# Designing a minibinder against a DUF427 domain-containing protein

The target is a DUF427 domain-containing protein from Alphaproteobacteria.

Target sequence: MNTQSTNTPFAEVEGAIRSPANPNHFMVVQNVEKRVRMYVGDLLVADTTKALRVIEMSHHAYEPRFYIPGEDILADLTKTDTATHCPLKGDASYFSIDGVEMGWRYTPLEFAHILEGHYSFWGLQIRIVEGE

Starting binder sequence: MSEDIEIPKDILDEAALYIKLASKVPEVSKEDLIKTLRFIAYRYVGSDEKKFKAVLKKFLEMAGLPDVDVDKISPPNQ

In silico complex, binder last:
């Protein structure tokens, strides 16, 4: 597949993954080289040394998000009926912990395949600890 | 002279990358940028207000916003 790169708004961003529908909708995905733990209150819900960090931009800026391999999720996840679609990442399935919906996972588009098998979480109740 | 607490290089690199990417998207407002830098600072140090403000001040200086009054900015409410 040949895409024209002459109109790309920031060709200097190494490794950006861009939505074909809107090249100004993009993400940068980094390997997180240290331990990441996530808590809901005192409950340890994830503990990983293989997290990804996603920095996503579109018409708004989004907080950087950690994506956790499924094997490193320690909480019981219950799939909910919520589903959404992202033209950059793919279809999102949503999950609750103890009845509170706070997690999601993509079935990623081909160009976003790095996200396969990874879960992310949001909410003010999530506390993230980086490092040992 | 530095009044900064020591911030790990990977945290500084994350903030720097975020600032660079946000600067390339005209629709990202100054308020959006401050909100995310506040989130990164909070994620790193938690709700210790002295440390939070010191880290956030460093991020704002990196972002070209040294005049933003960090004393008016609290960590996210838990």
């Amino acid at each position: 597949m040949n895409t024209q790169s002459t109109n790309t708004p920031f060709a200097e961003v190494e490794g950006a993954i861009r939505s074909p529908a809107n090249p100004n909708h993009f993400m940068v995905v980094q390997n997180v080289e240290k331990r990441v733990r996530m808590y809901v209150g005192d409950l340890l819900v994830a503990d990983t040394t293989k997290a990804l960090r996603v920095i996503e931009m579109s018409h708004h800026a989004y907080e950087p998000r950690f994506y956790i391999p499924g094997e490193d999720i320690l909480a019981d996840l219950t799939k909910t009926d919520t589903a959404t679609h992202c033209p950059l990442k793919g279809d999102a399935s949503y999950f609750s912990i103890d009845g509170v919906e706070m997690g999601w996972r993509y079935t990623p588009l081909e160009f976003a395949h790095i996200l396969e098998g990874h879960y992310s979480f949001w909410g003010l109740q999530i506390r993230i600890v980086e490092g040992e | 002279m530095s009044e900064d607490i020591e911030i790990p290089k990977d945290i500084l690199d994350e903030a720097a990358l975020y600032i660079k990417l946000a600067s390339k998207v005209p629709e990202v407002s100054k308020e959006d940028l401050i909100k995310t830098l506040r989130f990164i600072a909070y994620r790193y140090v938690g709700s210790d207000e002295k440390k939070f403000k010191a880290v956030l001040k460093k991020f704002l200086e990196m972002a070209g916003l040294p005049d933003v009054d960090v004393d008016k900015i609290s960590p996210p409410n838990q």

Every structure and outcome here reflects a computed view of the interface, not a lab measurement.

## Round 1: N77→I

Entry for N77→I; relative to the starting design, our first baseline, predicted binding is essentially unchanged. In this binder loop, asparagine and isoleucine both only graze target L124, probably too lightly for a more hydrophobic side chain to matter. The swap is not kept.

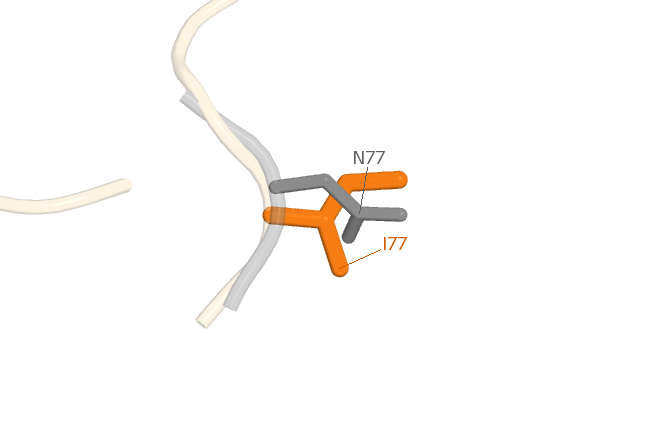
N77→I, with the old side chain in gray and the new one in orange; target residues, blue in the close-ups, are too distant to appear here. These views use one predicted model apiece and draw its polar contacts as dashes; only those that persist from model to model count as bonds in the text.

## Round 2: I11→M + E14→F + A22→I

If we introduce I11→M + E14→F + A22→I, what we see is much looser predicted binding. All three sit in binder helix 1. M11 gives up faint contacts with target K34 and E130, while I22 settles against target M57 and A61. F14 lies against target R53 and P64 but cannot replace the glutamate's salt bridge to R53. Binder R43 also loses target F66 and E130, pairing with E63 instead. The disturbed charge pairs may explain the drop, though no swap is isolated, and all are discarded.

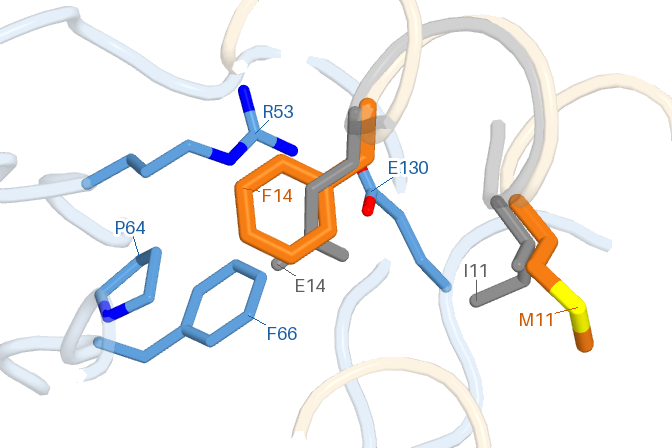
E14→F and I11→M near target R53, P64, F66 and E130, with the old binder overlaid on the new pose.

## Round 3: M62→I

If M62→I is applied to the binder, binding is predicted to go up. Neither residue at this helix 3 position makes lasting contact with the target, so the contacts do not explain the gain. An effect on the binder's own packing is possible. I62 joins the baseline.

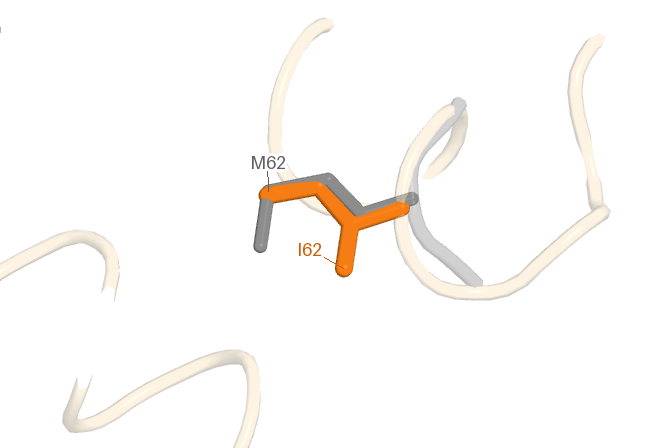
M62→I, with no target residue near enough to draw.

## Round 4: R43→F

Introduce R43→F and what you get is a steep decline in predicted binding. The arginine, in binder helix 2, rests against target F66 and I128 and forms a salt bridge with E130. Phenylalanine only brushes target G123, I126 and I128. The binder also shifts, and its L21 loses target V13 and M57. This site appears to suit a long, flexible chain with a positive tip, so R43 stays.

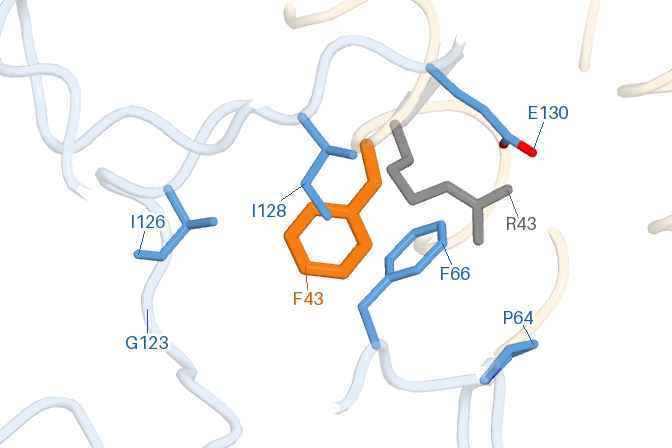
R43→F among target P64, F66, G123, I126, I128 and E130.

## Round 5: A22→V + F39→R + N77→G

Entry for A22→V + F39→R + N77→G; relative to the baseline, predicted binding deteriorates sharply. V22 in helix 1 keeps contact with target M57, R39 in helix 2 adds a salt bridge to target E63, and G77 in the loop leaves target L124. Elsewhere, binder Y44 gains a hydrogen bond to target E130, while binder V25 loses target F26. The cause cannot be assigned to one swap, but new polar contacts evidently do not guarantee a better design. The set is dropped.

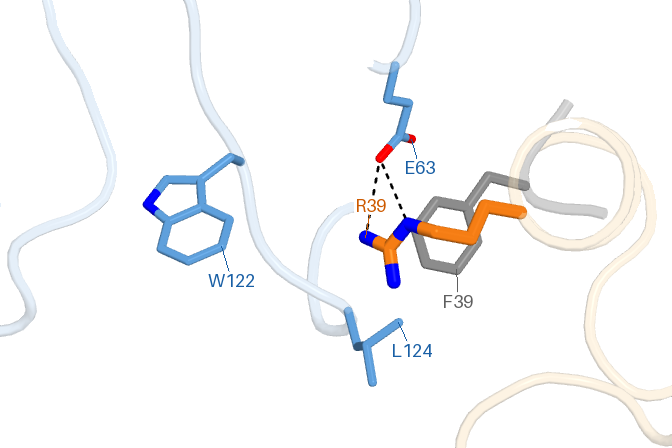
F39→R with target E63, W122 and L124.

## Round 6: Y18→L

If we introduce Y18→L, we can expect tighter binding. The tyrosine in binder helix 1 spans target I55, M57, A61 and P64, whereas leucine keeps only M57. Meanwhile, binder D32 and T36 gain hydrogen bonds to the backbone of target A61. A plausible reading is that removing the bulky ring lets helix 2 settle against this target loop. L18 is carried forward.

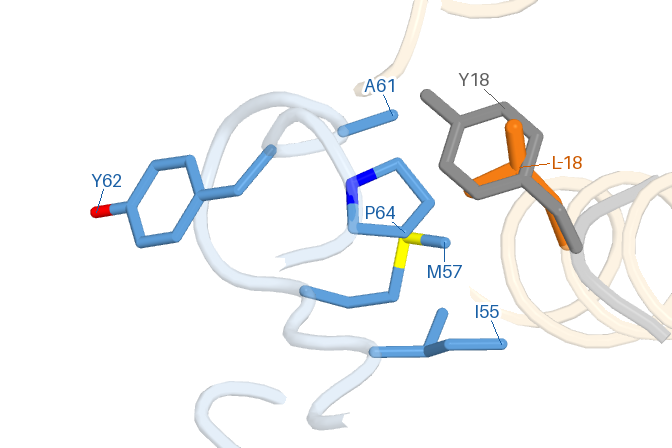
Y18→L beside target I55, M57, A61, Y62 and P64.

## Round 7: N77→G

If N77→G is applied to the binder, predicted binding stays about flat. The loop skims target L124 with or without a side chain here. This suggests that the drop in round 5 owes more to the other swaps, although the baseline has since changed. N77 stays in this round.

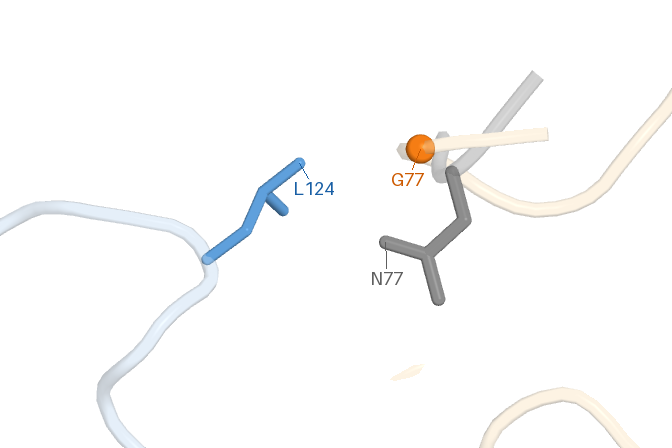
N77→G next to target L124.

## Round 8: V25→F

Introduce V25→F and the prediction is a decline in binding. Valine, in the binder loop after helix 1, fits against target F26 and M57, while phenylalanine meets N24 and F26. Binder F39 gains target P64, but binder L18 loses target M57 and binder L21 loses target V28 and I55. The larger ring seems to lift helix 1 from its hydrophobic patch. V25 stays.

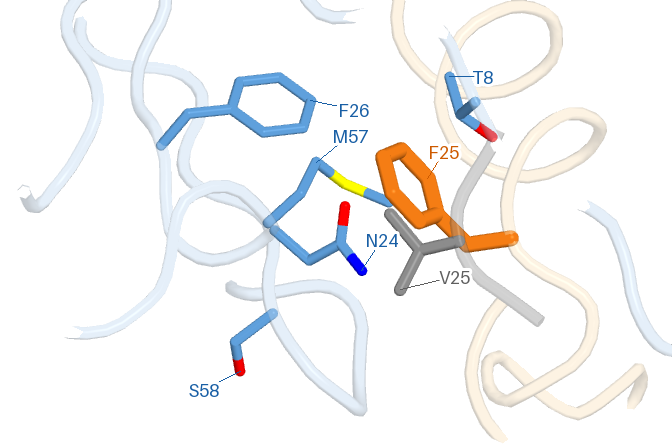
V25→F with target T8, N24, F26, M57 and S58.

## Round 9: E14→F + K20→R + V25→L

Entry for E14→F + K20→R + V25→L; against the baseline, modelled binding deteriorates greatly. In helix 1, F14 trades the salt bridge to target R53 for added contact with I55 and P64, and position 20 remains off the interface. L25 in the loop adds target N24, while binder R43 loses target F66 and I128. Sharing a large drop with round 2 makes E14→F a suspect, but neither round tests it alone. Nothing is kept.

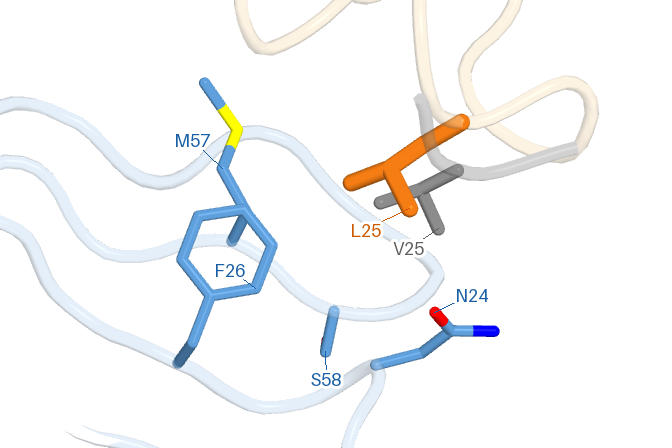
V25→L with target N24, F26, M57 and S58.

## Round 10: D32→K

If we introduce D32→K, what we see is roughly steady predicted binding. The aspartate in binder helix 2 touches target H60 and hydrogen-bonds to the A61 backbone; lysine bonds to the backbone of target H59 instead. The charge reversal may be tolerated because either residue finds a polar partner on the same loop. The baseline keeps D32.

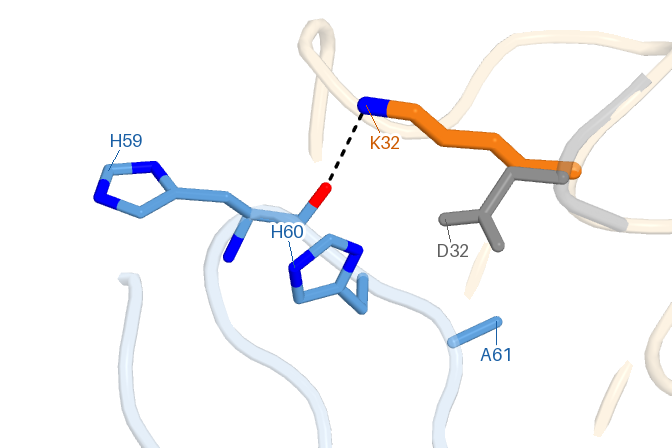
D32→K alongside target H59, H60 and A61.

## Round 11: S29→T + P75→I + N77→G

If S29→T + P75→I + N77→G is applied to the binder, binding is expected to go up. All three lie in loops. Positions 29 and 75 have no stable target contact before or after, and position 77 still grazes target L124, so the contacts offer no explanation. Since N77→G alone is neutral in round 7, the gain presumably involves the other swaps or the combination. All three enter the baseline.

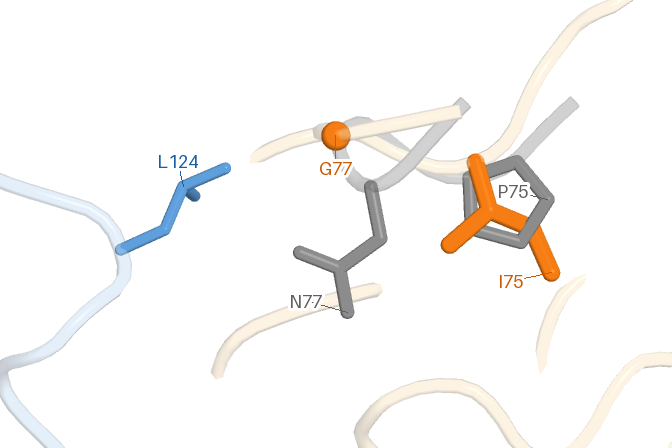
N77→G and P75→I, shown with target L124.

## Round 12: V28→D

Introduce V28→D and what you get is a decline in computed binding. The valine in this binder loop leans on target H60, whereas aspartate finds no steady partner. Nearby binder residues pick up target N24 and H60, but binder V25 loses target M57, and binder D32 and T36 lose contacts with target A61. A charge in place of a small hydrophobic group probably unsettles the fit between the loops. The swap is dropped.

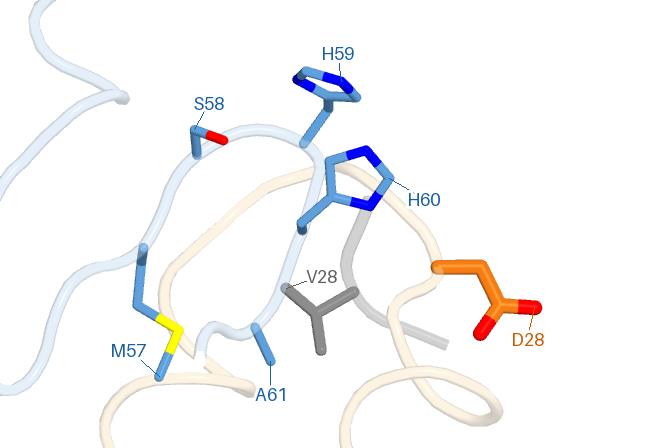
V28→D beside target M57, S58, H59, H60 and A61.

## Round 13: F39→E

Entry for F39→E; relative to the baseline, predicted binding deteriorates. Both residues reach from binder helix 2 to target E63, but glutamate brings one negative charge next to another. That repulsion is the likely cost, and a new salt bridge from binder K24 to target E12 does not make up the difference. F39 stays.

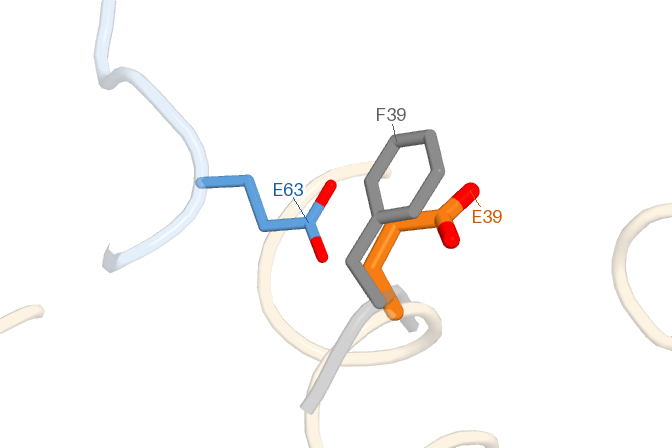
F39→E with target E63.

## Round 14: R43→E

If we introduce R43→E, we can expect far looser binding. This helix 2 position loses its contacts with target F66 and I128, and its salt bridge to E130 becomes a meeting of like charges. Binder D32 and T36 also lose contacts with target A61. As in round 4, losing both the arginine's packing and its charge pair appears costly. The baseline stands.

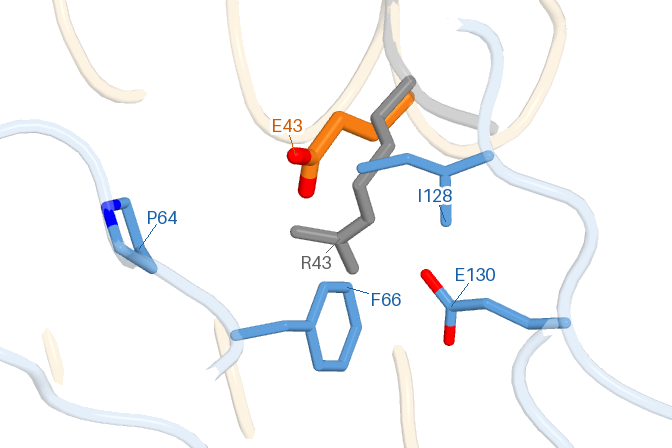
R43→E among target P64, F66, I128 and E130.

## Round 15: F39→H

If F39→H is applied to the binder, modelled binding stays about flat. Histidine preserves the helix 2 contact with target E63, and binder Y42 gains target L124. Alongside round 13, this suggests that the position accepts a more polar ring more readily than a negative charge. The swap is not adopted.

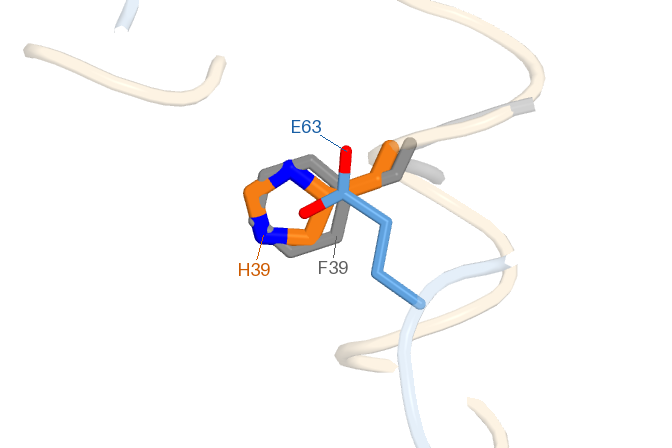
F39→H with target E63.

## Round 16: L18→P

Introduce L18→P and the prediction is a large decline in binding. Proline touches target I55 in place of M57. Binder K24 loses target V13, and binder R43 leaves target F66 while gaining a salt bridge to E63. Proline lacks the backbone NH needed for helical hydrogen bonding, so it probably distorts helix 1, a cost that the smaller side chain of round 6 does not carry. L18 stays.

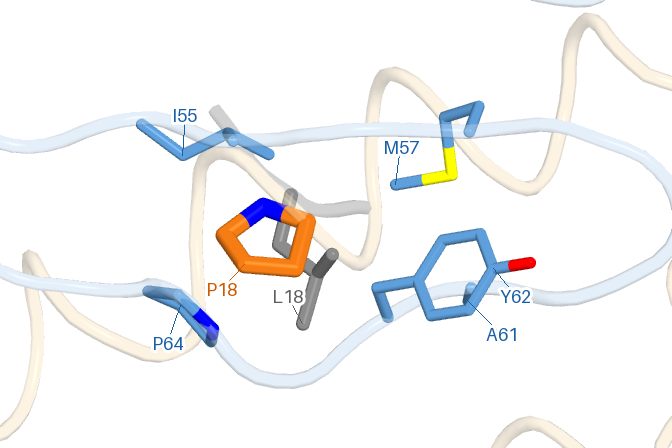
L18→P beside target I55, M57, A61, Y62 and P64.

## Round 17: T36→I

Entry for T36→I; against the baseline, computed binding deteriorates. Threonine in binder helix 2 touches target A61 and hydrogen-bonds to its backbone. Isoleucine covers target A61, Y62 and E63 but has no hydroxyl to make that bond, and binder D32 loses its own hold on target H60 and A61. Broader nonpolar contact seems a poor substitute for bonding to this stretch of backbone. The swap is discarded.

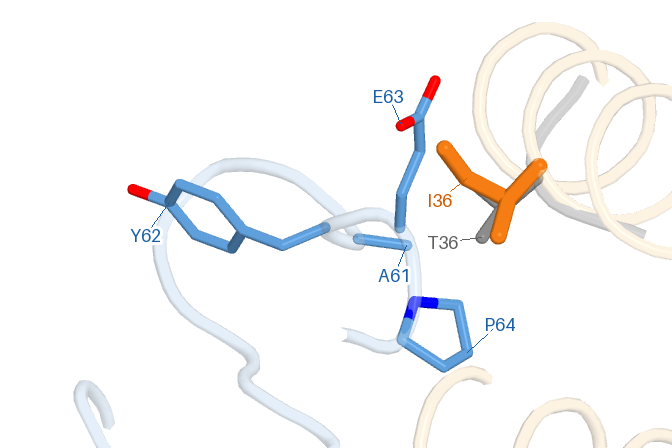
T36→I with target A61, Y62, E63 and P64.

## Round 18: T36→S

If we introduce T36→S, what we see is essentially steady predicted binding. Serine keeps the hydroxyl and the contact with target A61, and hydrogen-bonds to the target backbone at A61, Y62 and E63. The extra bonds bring no clear gain, but the contrast with isoleucine suggests that threonine's hydroxyl matters more than its methyl group. T36 stays.

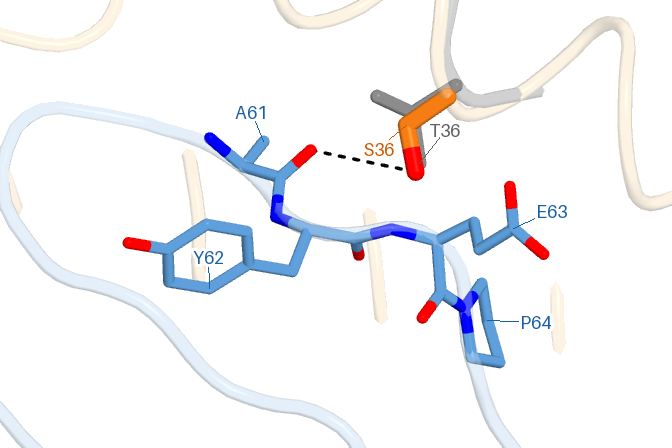
T36→S with target A61, Y62, E63 and P64.

## Round 19: D32→E + T36→H + R43→K

If D32→E + T36→H + R43→K is applied to the binder, binding is predicted to go down. All three are in helix 2. E32 and H36 retain hydrogen bonds to the backbone of target A61. K43 still touches target I128 and gains a backbone-to-backbone hydrogen bond with it, but loses F66 and the E130 salt bridge. Binder L18 and A22 also lose target M57. Lysine may be an incomplete stand-in for arginine, though the larger residues at 32 and 36 could contribute too. None is kept.

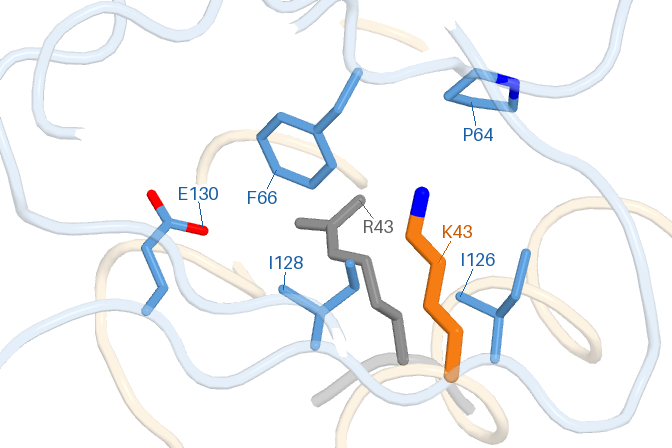
R43→K among target P64, F66, I126, I128 and E130.

## The resulting design

The best design is the baseline from round 11, carrying Y18→L + S29→T + M62→I + P75→I + N77→G. It is predicted to bind far better than the start, and its interface is modelled with confidence.

Final binder sequence: MSEDIEIPKDILDEAALLIKLASKVPEVTKEDLIKTLRFIAYRYVGSDEKKFKAVLKKFLEIAGLPDVDVDKISIPGQ

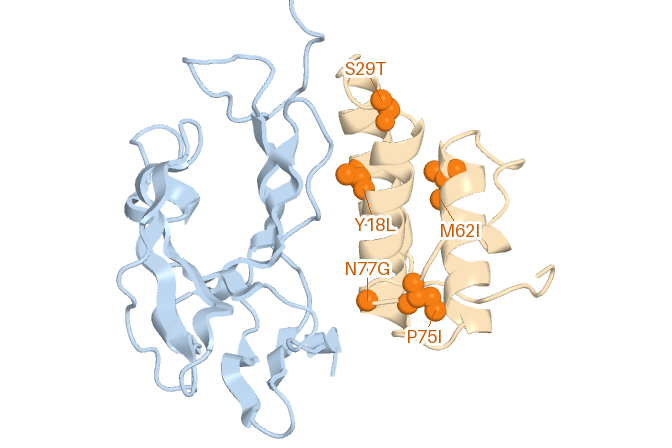
The whole final complex, with the target in pale blue, the binder in pale orange and side chains that differ from the start as orange spheres.

## What this target wants from a binder

The predictions favor compact aliphatic side chains over the target's hydrophobic patch of V13, F26, V28, I55 and M57. Binder L21 spans it, flanked by L17, L18, A22 and V25. Leucine fares better than tyrosine at binder position 18, and valine better than phenylalanine at 25. Nearby, binder position 28 prefers valine to aspartate against target H60.

Among the binder's charged residues, R43 has the clearest support, lying against target F66 and I128 while pairing with E130. Binder E14 pairs with target R53 and looks worth keeping, though it is only replaced in combinations. The salt bridge from binder D10 to target K34 is untested.

Along the target loop from H59 to P64, the predictions favor a small hydroxyl-bearing residue at binder position 36. They accept aspartate or lysine at 32, and phenylalanine or histidine at 39.

The binder changes to avoid are proline at 18, a bulky ring at 25, isoleucine at 36, an acid at 28, 39 or 43, and loss of the arginine at 43. Extra contacts alone are a poor guide, and positions away from the interface deserve attention, since M62→I improves predicted binding with no steady target contact.